# Antibody variants against a Nocardia beta-sandwich protein

The target was the LtfC/p132/Gp6 beta-sandwich domain-containing protein from Nocardia, or possibly one domain of it.

Target sequence (residues cited without a prefix): MAESCCTPLVTGSGNAPGELRVNVVCGDPINLSFRRCGGWPGDTTATLRLAHPWDWSATIAGTIVGEYLTFHIPPDDARQIPRDAVASIHLEHPGVDPYTWLSGRVHHRGGCC

Starting antibody Fv (heavy chain H: and light chain L:, each numbered sequentially): VH: QVQLVQSGAEVKKPGASVKVSCKASGYTFDDYDIEWVRQAPRQGLEWMGEIVIYKDTTFLNQKFKDRVTMTRDTSTSTVYMELSSLRSEDTAVYYCARGELYYGMDYWGQGTLVTVSS VL: DIVMTQTPLSLSVTPGQPASISCRSSQSLLFLDFLNLLYWYLHKPGQPPQLLIYEASNRFSGVPDRFSGSGSGTDFTLKISRVEAEDVGVYYCMQSVQPPPTFGGGTKVEIK

The predicted pose of the binder on its target:
Amino acid sequence: MAESCCTPLVTGSGNAPGELRVNVVCGDPINLSFRRCGGWPGDTTATLRLAHPWDWSATIAGTIVGEYLTFHIPPDDARQIPRDAVASIHLEHPGVDPYTWLSGRVHHRGGCC
Amino acid sequence: QVQLVQSGAEVKKPGASVKVSCKASGYTFDDYDIEWVRQAPRQGLEWMGEIVIYKDTTFLNQKFKDRVTMTRDTSTSTVYMELSSLRSEDTAVYYCARGELYYGMDYWGQGTLVTVSS
Amino acid sequence: DIVMTQTPLSLSVTPGQPASISCRSSQSLLFLDFLNLLYWYLHKPGQPPQLLIYEASNRFSGVPDRFSGSGSGTDFTLKISRVEAEDVGVYYCMQSVQPPPTFGGGTKVEIK
């Protein structure tokens, strides 16, 4: 069993962002879910950015309900994500400059796209 | 084990065309791009373009855009690069390489010498 | 096009001694504020180029740990802690942040 699901958030300009991995399975939506015990700071906004340096980007707003921050990308939009795109999640809390919380890579699975 | 095997050396006259093949093995062909890089004698490396295998689309260096064509045959896991209207400055070793954003060009073919002389 | 400038043009190194190669880009290679799209290749005589370092500082599979990359933005360095005879060749940096990908002019490393 987990010892704690309450991981403290590092606000502002901390060290490196945590690791993010986004798997794109051909034909599936993308659903990311992040839990914070005790909930998220009030009026938190979160943004998922997906980008490839040569020609493509997308921005997805996160949804916070209770302890859960979620991102949803429908199958038709997921299909358009370039192979090996880069992903990052940015957070903003009242009175704190926006910062990169997680960053990492997009991996395509399944081969049919 | 990833392997890229290229066709043999070519000697051409100015104005002709050359078509170099690159046969891939040891990995899922559709999952990666194929890049083409050349090196003229006593010069550095020069990127020519890439073919995105699963989409069958290309991104070409503007220096070569009207003279280079890249195609692929997924049934044989082979990519072709054709350079037309050859000039003496096109004399070079031509490499294919497997590519992706994160690792760049991780595995390379053995190279194909193309000599353009009158 | 992004211009990649390498220094020095050549190095002659006593075996077992360190070597350092500089690569400077005309524009930042930092993508999304965290990812440096900078690569190092070694072109040994009679062989195709081989990848050494990807994303500025990560060693590719099979590359000895005497090779290390560092730097960010526009200034990057490849270091070889103890040069061996098998390290002879021409070293190239390359950027992929903006098409066309471009290589530095190369640094020839020889054993003294």
């Amino acid at each position: 069993m987990a010892e704690s699901c309450c991981t403290p958030l590092v606000t502002g300009s901390g060290n490196a962002p945590g690791e993010l991995r986004v798997n794109v399975v051909c034909g599936d939506p993308i659903n990311l879910s992040f839990r914070r015990c005790g909930g998220w700071p009030g009026d938190t906004t979160a943004t998922l950015r997906l980008a490839h340096p040569w020609d493509w980007s997308a921005t997805i707003a996160g949804t916070i309900v209770g302890e859960y921050l979620t991102f949803h990308i429908p199958p038709d939009d997921a299909r358009q994500i370039p192979r090996d795109a880069v992903a990052s999640i940015h957070l903003e809390h009242p009175g704190v400059d926006p910062y990169t919380w997680l960053s990492g890579r997009v991996h395509h699975r399944g081969g049919c796209c | 084990q990833v392997q890229l095997v290229q066709s043999g050396a070519e000697v051409k006259k100015p104005g002709a065309s050359v078509k170099v093949s690159c046969k891939a093995s040891g990995y899922t062909f559709d999952d990666y791009d194929i890049e083409w890089v050349r090196q003229a004698p006593r010069q550095g490396l020069e990127w020519m373009g890439e073919i995105v295998i699963y989409k069958d689309t290309t991104f070409l260096n503007q220096k070569f855009k009207d003279r280079v064509t890249m195609t692929r045959d997924t049934s044989t896991s082979t990519v072709y690069m054709e350079l037309s209207s050859l000039r003496s400055e096109d004399t070079a070793v031509y490499y294919c390489a497997r590519g992706e954003l994160y690792y760049g060009m991780d595995y390379w073919g053995q190279g194909t010498l193309v000599t353009v002389s009158s | 096009d992004i211009v990649m400038t390498q220094t020095p043009l050549s190095l002659s190194v006593t075996p077992g001694q360190p070597a350092s190669i500089s690569c400077r880009s005309s524009q930042s290679l930092l993508f999304l504020d965290f990812l440096n799209l900078l690569y190092w290749y070694l072109h040994k005589p009679g062989q195709p180029p081989q990848l050494l370092i990807y994303e500025a500082s990560n060693r590719f599979s099979g590359v000895p740990d005497r090779f290390s990359g560092s730097g960010s933005g526009t200034d990057f360095t490849l270091k070889i802690s103890r040069v061996e005879a098998e390290d002879v060749g021409v070293y190239y940096c390359m950027q992929s942040v903006q098409p066309p990908p471009t290589f530095g002019g190369g640094t020839k490393v020889e054993i003294k």

All structures and outcomes described here were computed, so each comparison reflects a prediction rather than a measured affinity.

1. When it came to H:Y102E, predicted binding to the target got better. In CDR-H3, H:Tyr102 had lain against Asp84 and Arg105 and hydrogen-bonded to the backbone of Asp84 and Ala85. Glutamate gave up those bonds but stayed against Arg105 and formed a salt bridge with it. A flexible polar side chain apparently suited this site better than a ring, although the charge was not necessarily the reason. This candidate became the baseline.

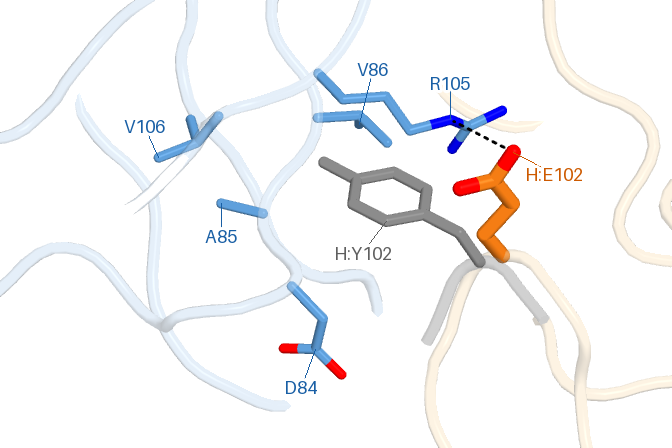
H:Y102E beside Asp84, Ala85 and Arg105, with the old side chain in gray, the new one in orange and target residues in blue. The close-ups each come from a single predicted structure, whose polar contacts are dashed; the text counts only contacts that most of the models share.

2. After L:F31S, the predicted affinity was far lower. The ring of L:Phe31, in CDR-L1, had covered Ala51, His52, Pro53 and Val86. The serine variant could not be placed reliably on the target, so its contacts were unknown, but a small polar group would probably leave this largely nonpolar patch uncovered. Phenylalanine was retained.

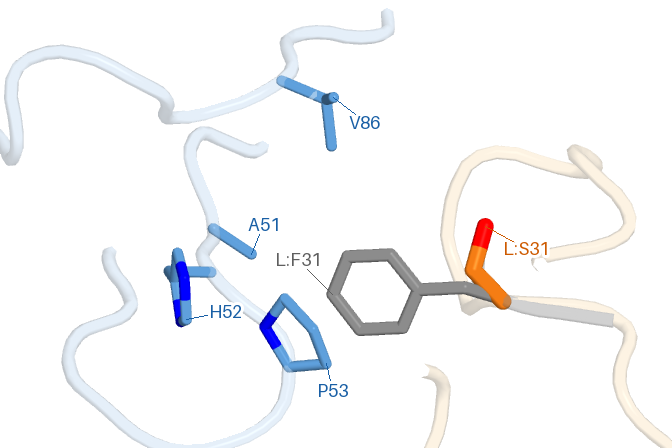
L:F31S superimposed on the earlier design's pose, near Ala51, His52, Pro53 and Val86.

3. H:E102D, set against the baseline, was predicted to bind more weakly. Aspartate preserved both the packing and the salt bridge with Arg105, and H:Leu101 gained a contact with Val86, so the contacts did not explain the decline. The shorter side chain may have reached the arginine less comfortably. Glutamate stayed.

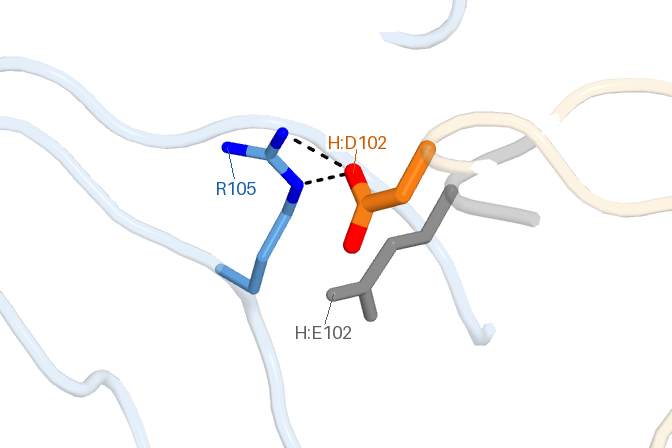
H:E102D next to the target's Arg105.

4. The L:L32Y variant's computed affinity was lower than that of the baseline. In CDR-L1, L:Leu32 had touched Ala51 and Val86, whereas tyrosine lay against Arg49 and Ala51. Elsewhere, H:Lys55 lost its salt bridge to Asp55, and H:Glu100 came near the similarly charged Asp84. The larger ring may have shifted the antibody's seating, and it was not carried forward.

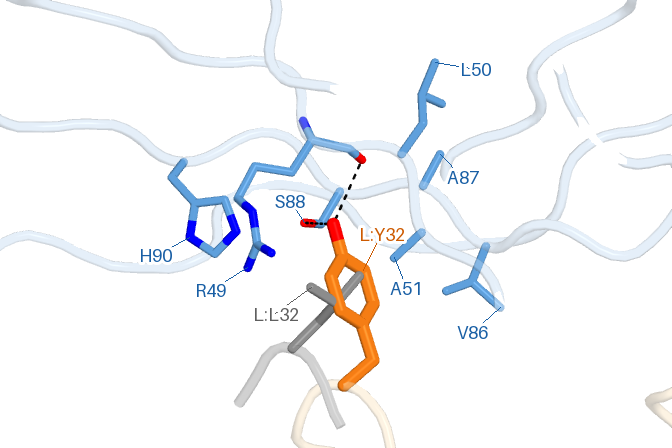
L:L32Y among target residues including Arg49, Ala51 and Val86.

5. In the predictions, H:E102Q appeared to be neutral. Glutamine still rested against Arg105 but made no salt bridge. Since an uncharged side chain of glutamate's length did as well, while the shorter, charged aspartate did worse, reach and shape seemed to matter more here than charge. The baseline kept H:Glu102.

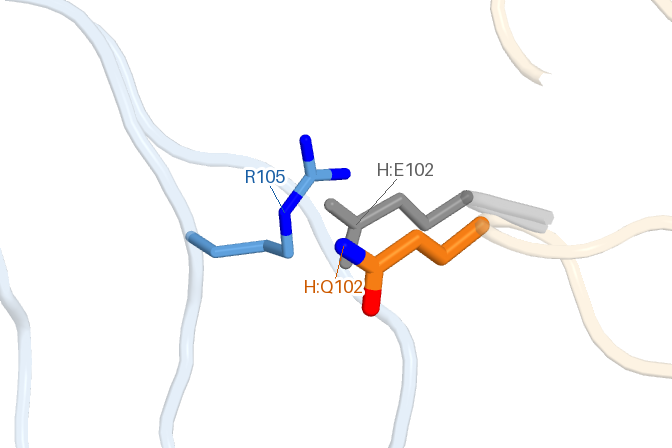
H:E102Q alongside the target's Arg105.

6. H:F59N left modelled binding about level with the baseline. Phenylalanine and asparagine at this CDR-H2 position both leaned on Trp54, suggesting that this contact did not require an aromatic partner. The replacement was not adopted.

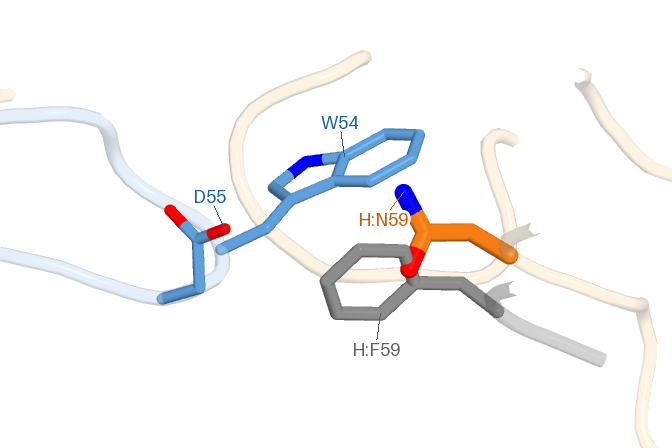
H:F59N near the target's Trp54 and Asp55.

7. With L:F34W/L:S96G, predicted binding improved. In CDR-L1, L:Phe34 had touched Ser88 and Ser103, and the broader tryptophan extended across the strands to Val86, Thr100 and Gly104 as well. In CDR-L3, both L:Ser96 and L:Gly96 only grazed Pro53 and Trp54. H:Glu50 gained a hydrogen bond to Trp54, while H:Trp47 lost its packing with Trp54 and L:Leu37 with Pro53. Wider coverage of the sheet was a plausible cause, but neither replacement was tested alone. Both entered the baseline.

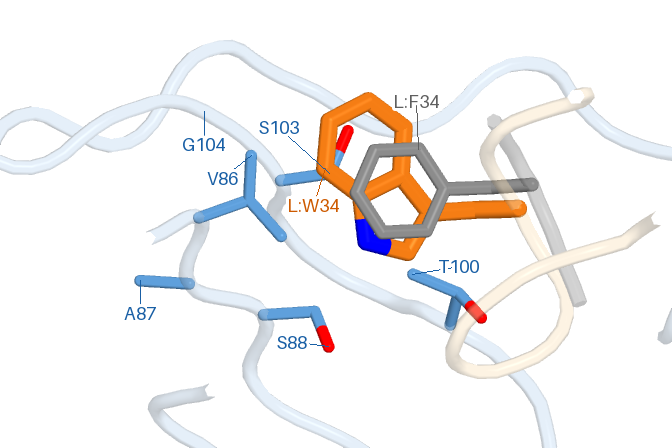
L:F34W with the target's Val86, Ser88, Thr100, Ser103 and Gly104.

8. After H:L101I/L:L32R, the expected affinity was much lower. In CDR-H3, isoleucine kept the leucine's contacts with His52, Pro53 and Asp84, including a backbone hydrogen bond to Asp84, but lost Val86. L:Arg32 touched Ala51 but, unlike the leucine before it, not Arg49. The salt bridges from L:Asp33 to Arg49 and from H:Lys55 to Asp55 disappeared, and contacts around Pro53 and Trp54 rearranged. Altered branching at H:101 or a positive charge near Arg49 could have been responsible, but the effects could not be separated. Neither replacement was kept.

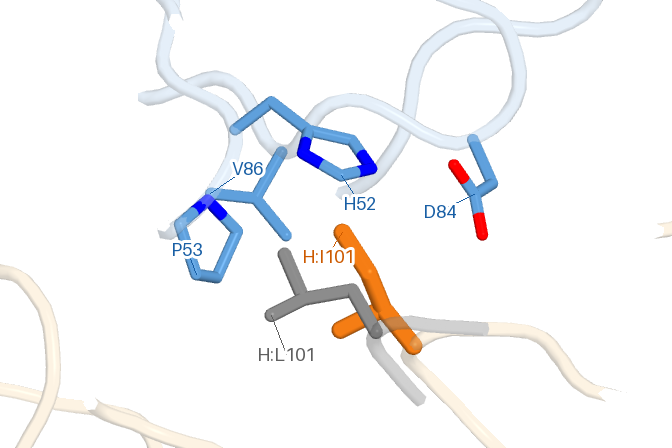
H:L101I beside the target's His52, Pro53, Asp84 and Val86.

9. L:F31W was weaker than the baseline in predicted binding. Tryptophan met Ala51, His52, Pro53 and Val86, just as phenylalanine had. Although H:Tyr54 gained a hydrogen bond to the Ile81 backbone, L:Leu32 lost Ala51, L:Asp33 its salt bridge to Arg49, and L:Trp34 its contact with Ser88. The extra bulk seemed to displace its neighbours in the loop. Phenylalanine, between serine and tryptophan in size, remained.

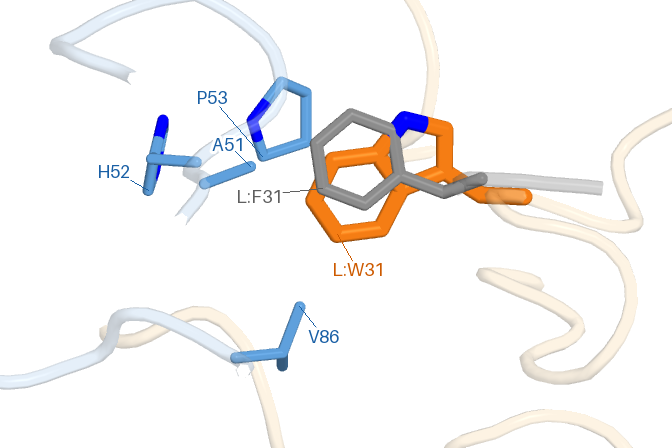
L:F31W with the target's Ala51, His52, Pro53 and Val86.

10. The modelled affinity of the H:D33E/H:E102Y candidate fell below the baseline's. In CDR-H1, the longer acid at H:33 still sat near the negative Asp84. H:Tyr102 lay against Val86 and Arg105 without glutamate's salt bridge, and L:Glu55 also lost its bridge to Arg105, while L:Trp34 gained a hydrogen bond to Ser88. The result agreed with the earlier preference for glutamate over tyrosine, though H:D33E may have contributed. The pair was set aside.

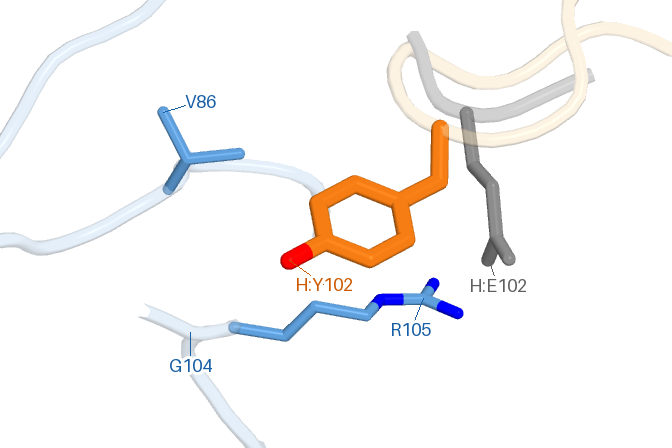
H:E102Y near the target's Val86, Gly104 and Arg105.

11. By computation, H:V52R appeared to compromise binding. H:Val52, in CDR-H2, had scarcely reached Asp55. Arginine formed a salt bridge with it and a hydrogen bond to the target's His52, while H:Trp47 met Trp54 and H:Tyr54 met Cys113. However, H:Lys55 lost its own bridge to Asp55, and H:Glu50 its hydrogen bond to Trp54. The arginine seemed to compete for an acid that already had a partner, and valine was retained.

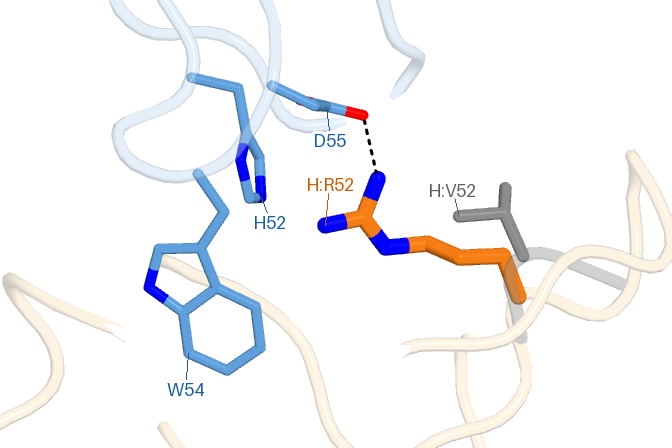
H:V52R beside the target's His52, Trp54 and Asp55.

12. L:L37F sent predicted binding sharply down from the baseline. In CDR-L1, leucine had only brushed Pro53, and phenylalanine made fuller contact. Despite added packing elsewhere on Trp54 and Cys113, the links from H:Glu50 to Trp54 and from H:Lys55 to Asp55 were lost, and H:Glu100 replaced H:Asp33 as the acid near Asp84. The rigid ring may have acted as a wedge that disturbed the heavy chain's fit. Leucine stayed.

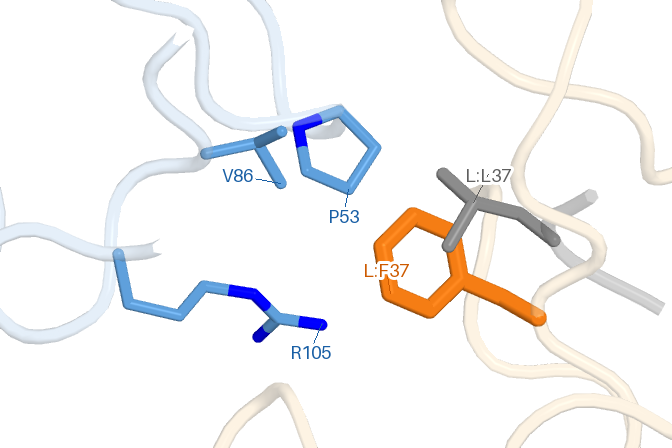
L:L37F with the target's Pro53, Val86 and Arg105.

13. As for L:P99L, binding was predicted to get better. Proline and leucine at this CDR-L3 position both rested on Trp54. Elsewhere, L:Leu32 regained Val86, and H:Glu100 moved close to Asp84. These small changes did not clearly explain the gain, though the more flexible leucine may have fitted the indole ring more closely. This candidate became the baseline.

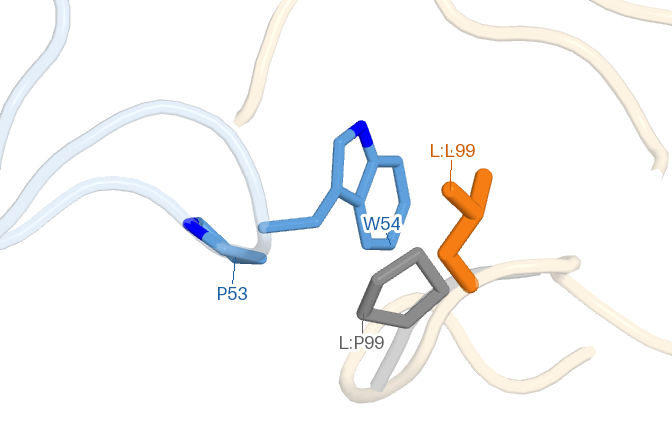
L:P99L next to the target's Pro53 and Trp54.

14. After H:D33N, the computed affinity was about the same. Asparagine removed a negative charge near Asp84 and hardly touched that residue. H:Glu100 also drew away from Asp84, and L:Trp34 hydrogen-bonded to Ser88, but H:Leu101 and L:Leu32 both lost Val86. Either the repulsion was mild or the lost packing offset its relief. The baseline was unchanged.

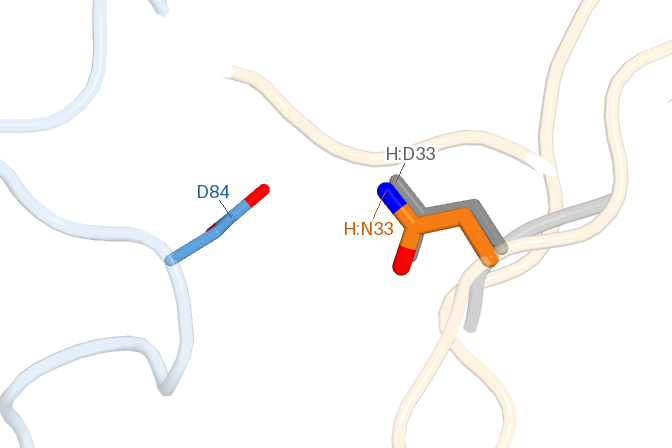
H:D33N near the target's Asp84.

15. H:E100T and the baseline were roughly equivalent in predicted binding. In CDR-H3, threonine removed another acid close to Asp84 and made only marginal contact there. L:Trp34 again gained the hydrogen bond to Ser88, and L:Leu32 lost Val86. This pairing of like charges also seemed to carry little net cost, and the replacement was not adopted.

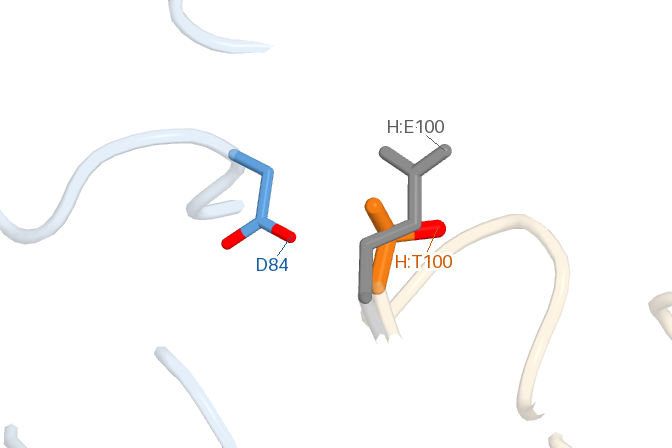
H:E100T beside the target's Asp84.

The best design overall was candidate 13, which combined H:Y102E/L:F34W/L:S96G/L:P99L. It was predicted to bind far better than the starting antibody, and its interface was modelled with confidence.

Final sequence: VH: QVQLVQSGAEVKKPGASVKVSCKASGYTFDDYDIEWVRQAPRQGLEWMGEIVIYKDTTFLNQKFKDRVTMTRDTSTSTVYMELSSLRSEDTAVYYCARGELEYGMDYWGQGTLVTVSS VL: DIVMTQTPLSLSVTPGQPASISCRSSQSLLFLDWLNLLYWYLHKPGQPPQLLIYEASNRFSGVPDRFSGSGSGTDFTLKISRVEAEDVGVYYCMQGVQLPPTFGGGTKVEIK

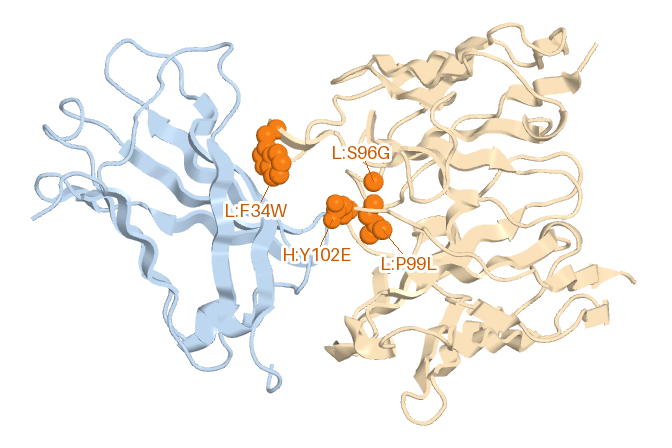
The final complex, with the target in pale blue, the antibody in pale orange and side chains that differ from the start as orange spheres.

The predictions favored a binder that covered Ala51, His52, Pro53 and Val86 with nonpolar side chains of matched size: phenylalanine at L:31 and leucine at L:32, accompanied by H:Leu101. They preferred leucine at L:99 against Trp54, and tryptophan at L:34 across the strands, at least together with L:Gly96. Beside Arg105, H:102 did best with the reach of glutamate or glutamine. Salt bridges from H:Asp31 to Arg83, H:Lys55 to Asp55, L:Asp33 to Arg49 and L:Glu55 to Arg105 complemented this packing.

The predictions argued against shrinking L:31 to serine, placing larger aromatics at L:31, L:32 or L:37, shortening H:102, or adding arginine at H:52. Removing the ring at H:59 or either acid near Asp84 made little difference. Several disfavored candidates made new contacts while losing the bridge to Asp55, which suggested judging each replacement by what it preserved across the interface as well as by what it added.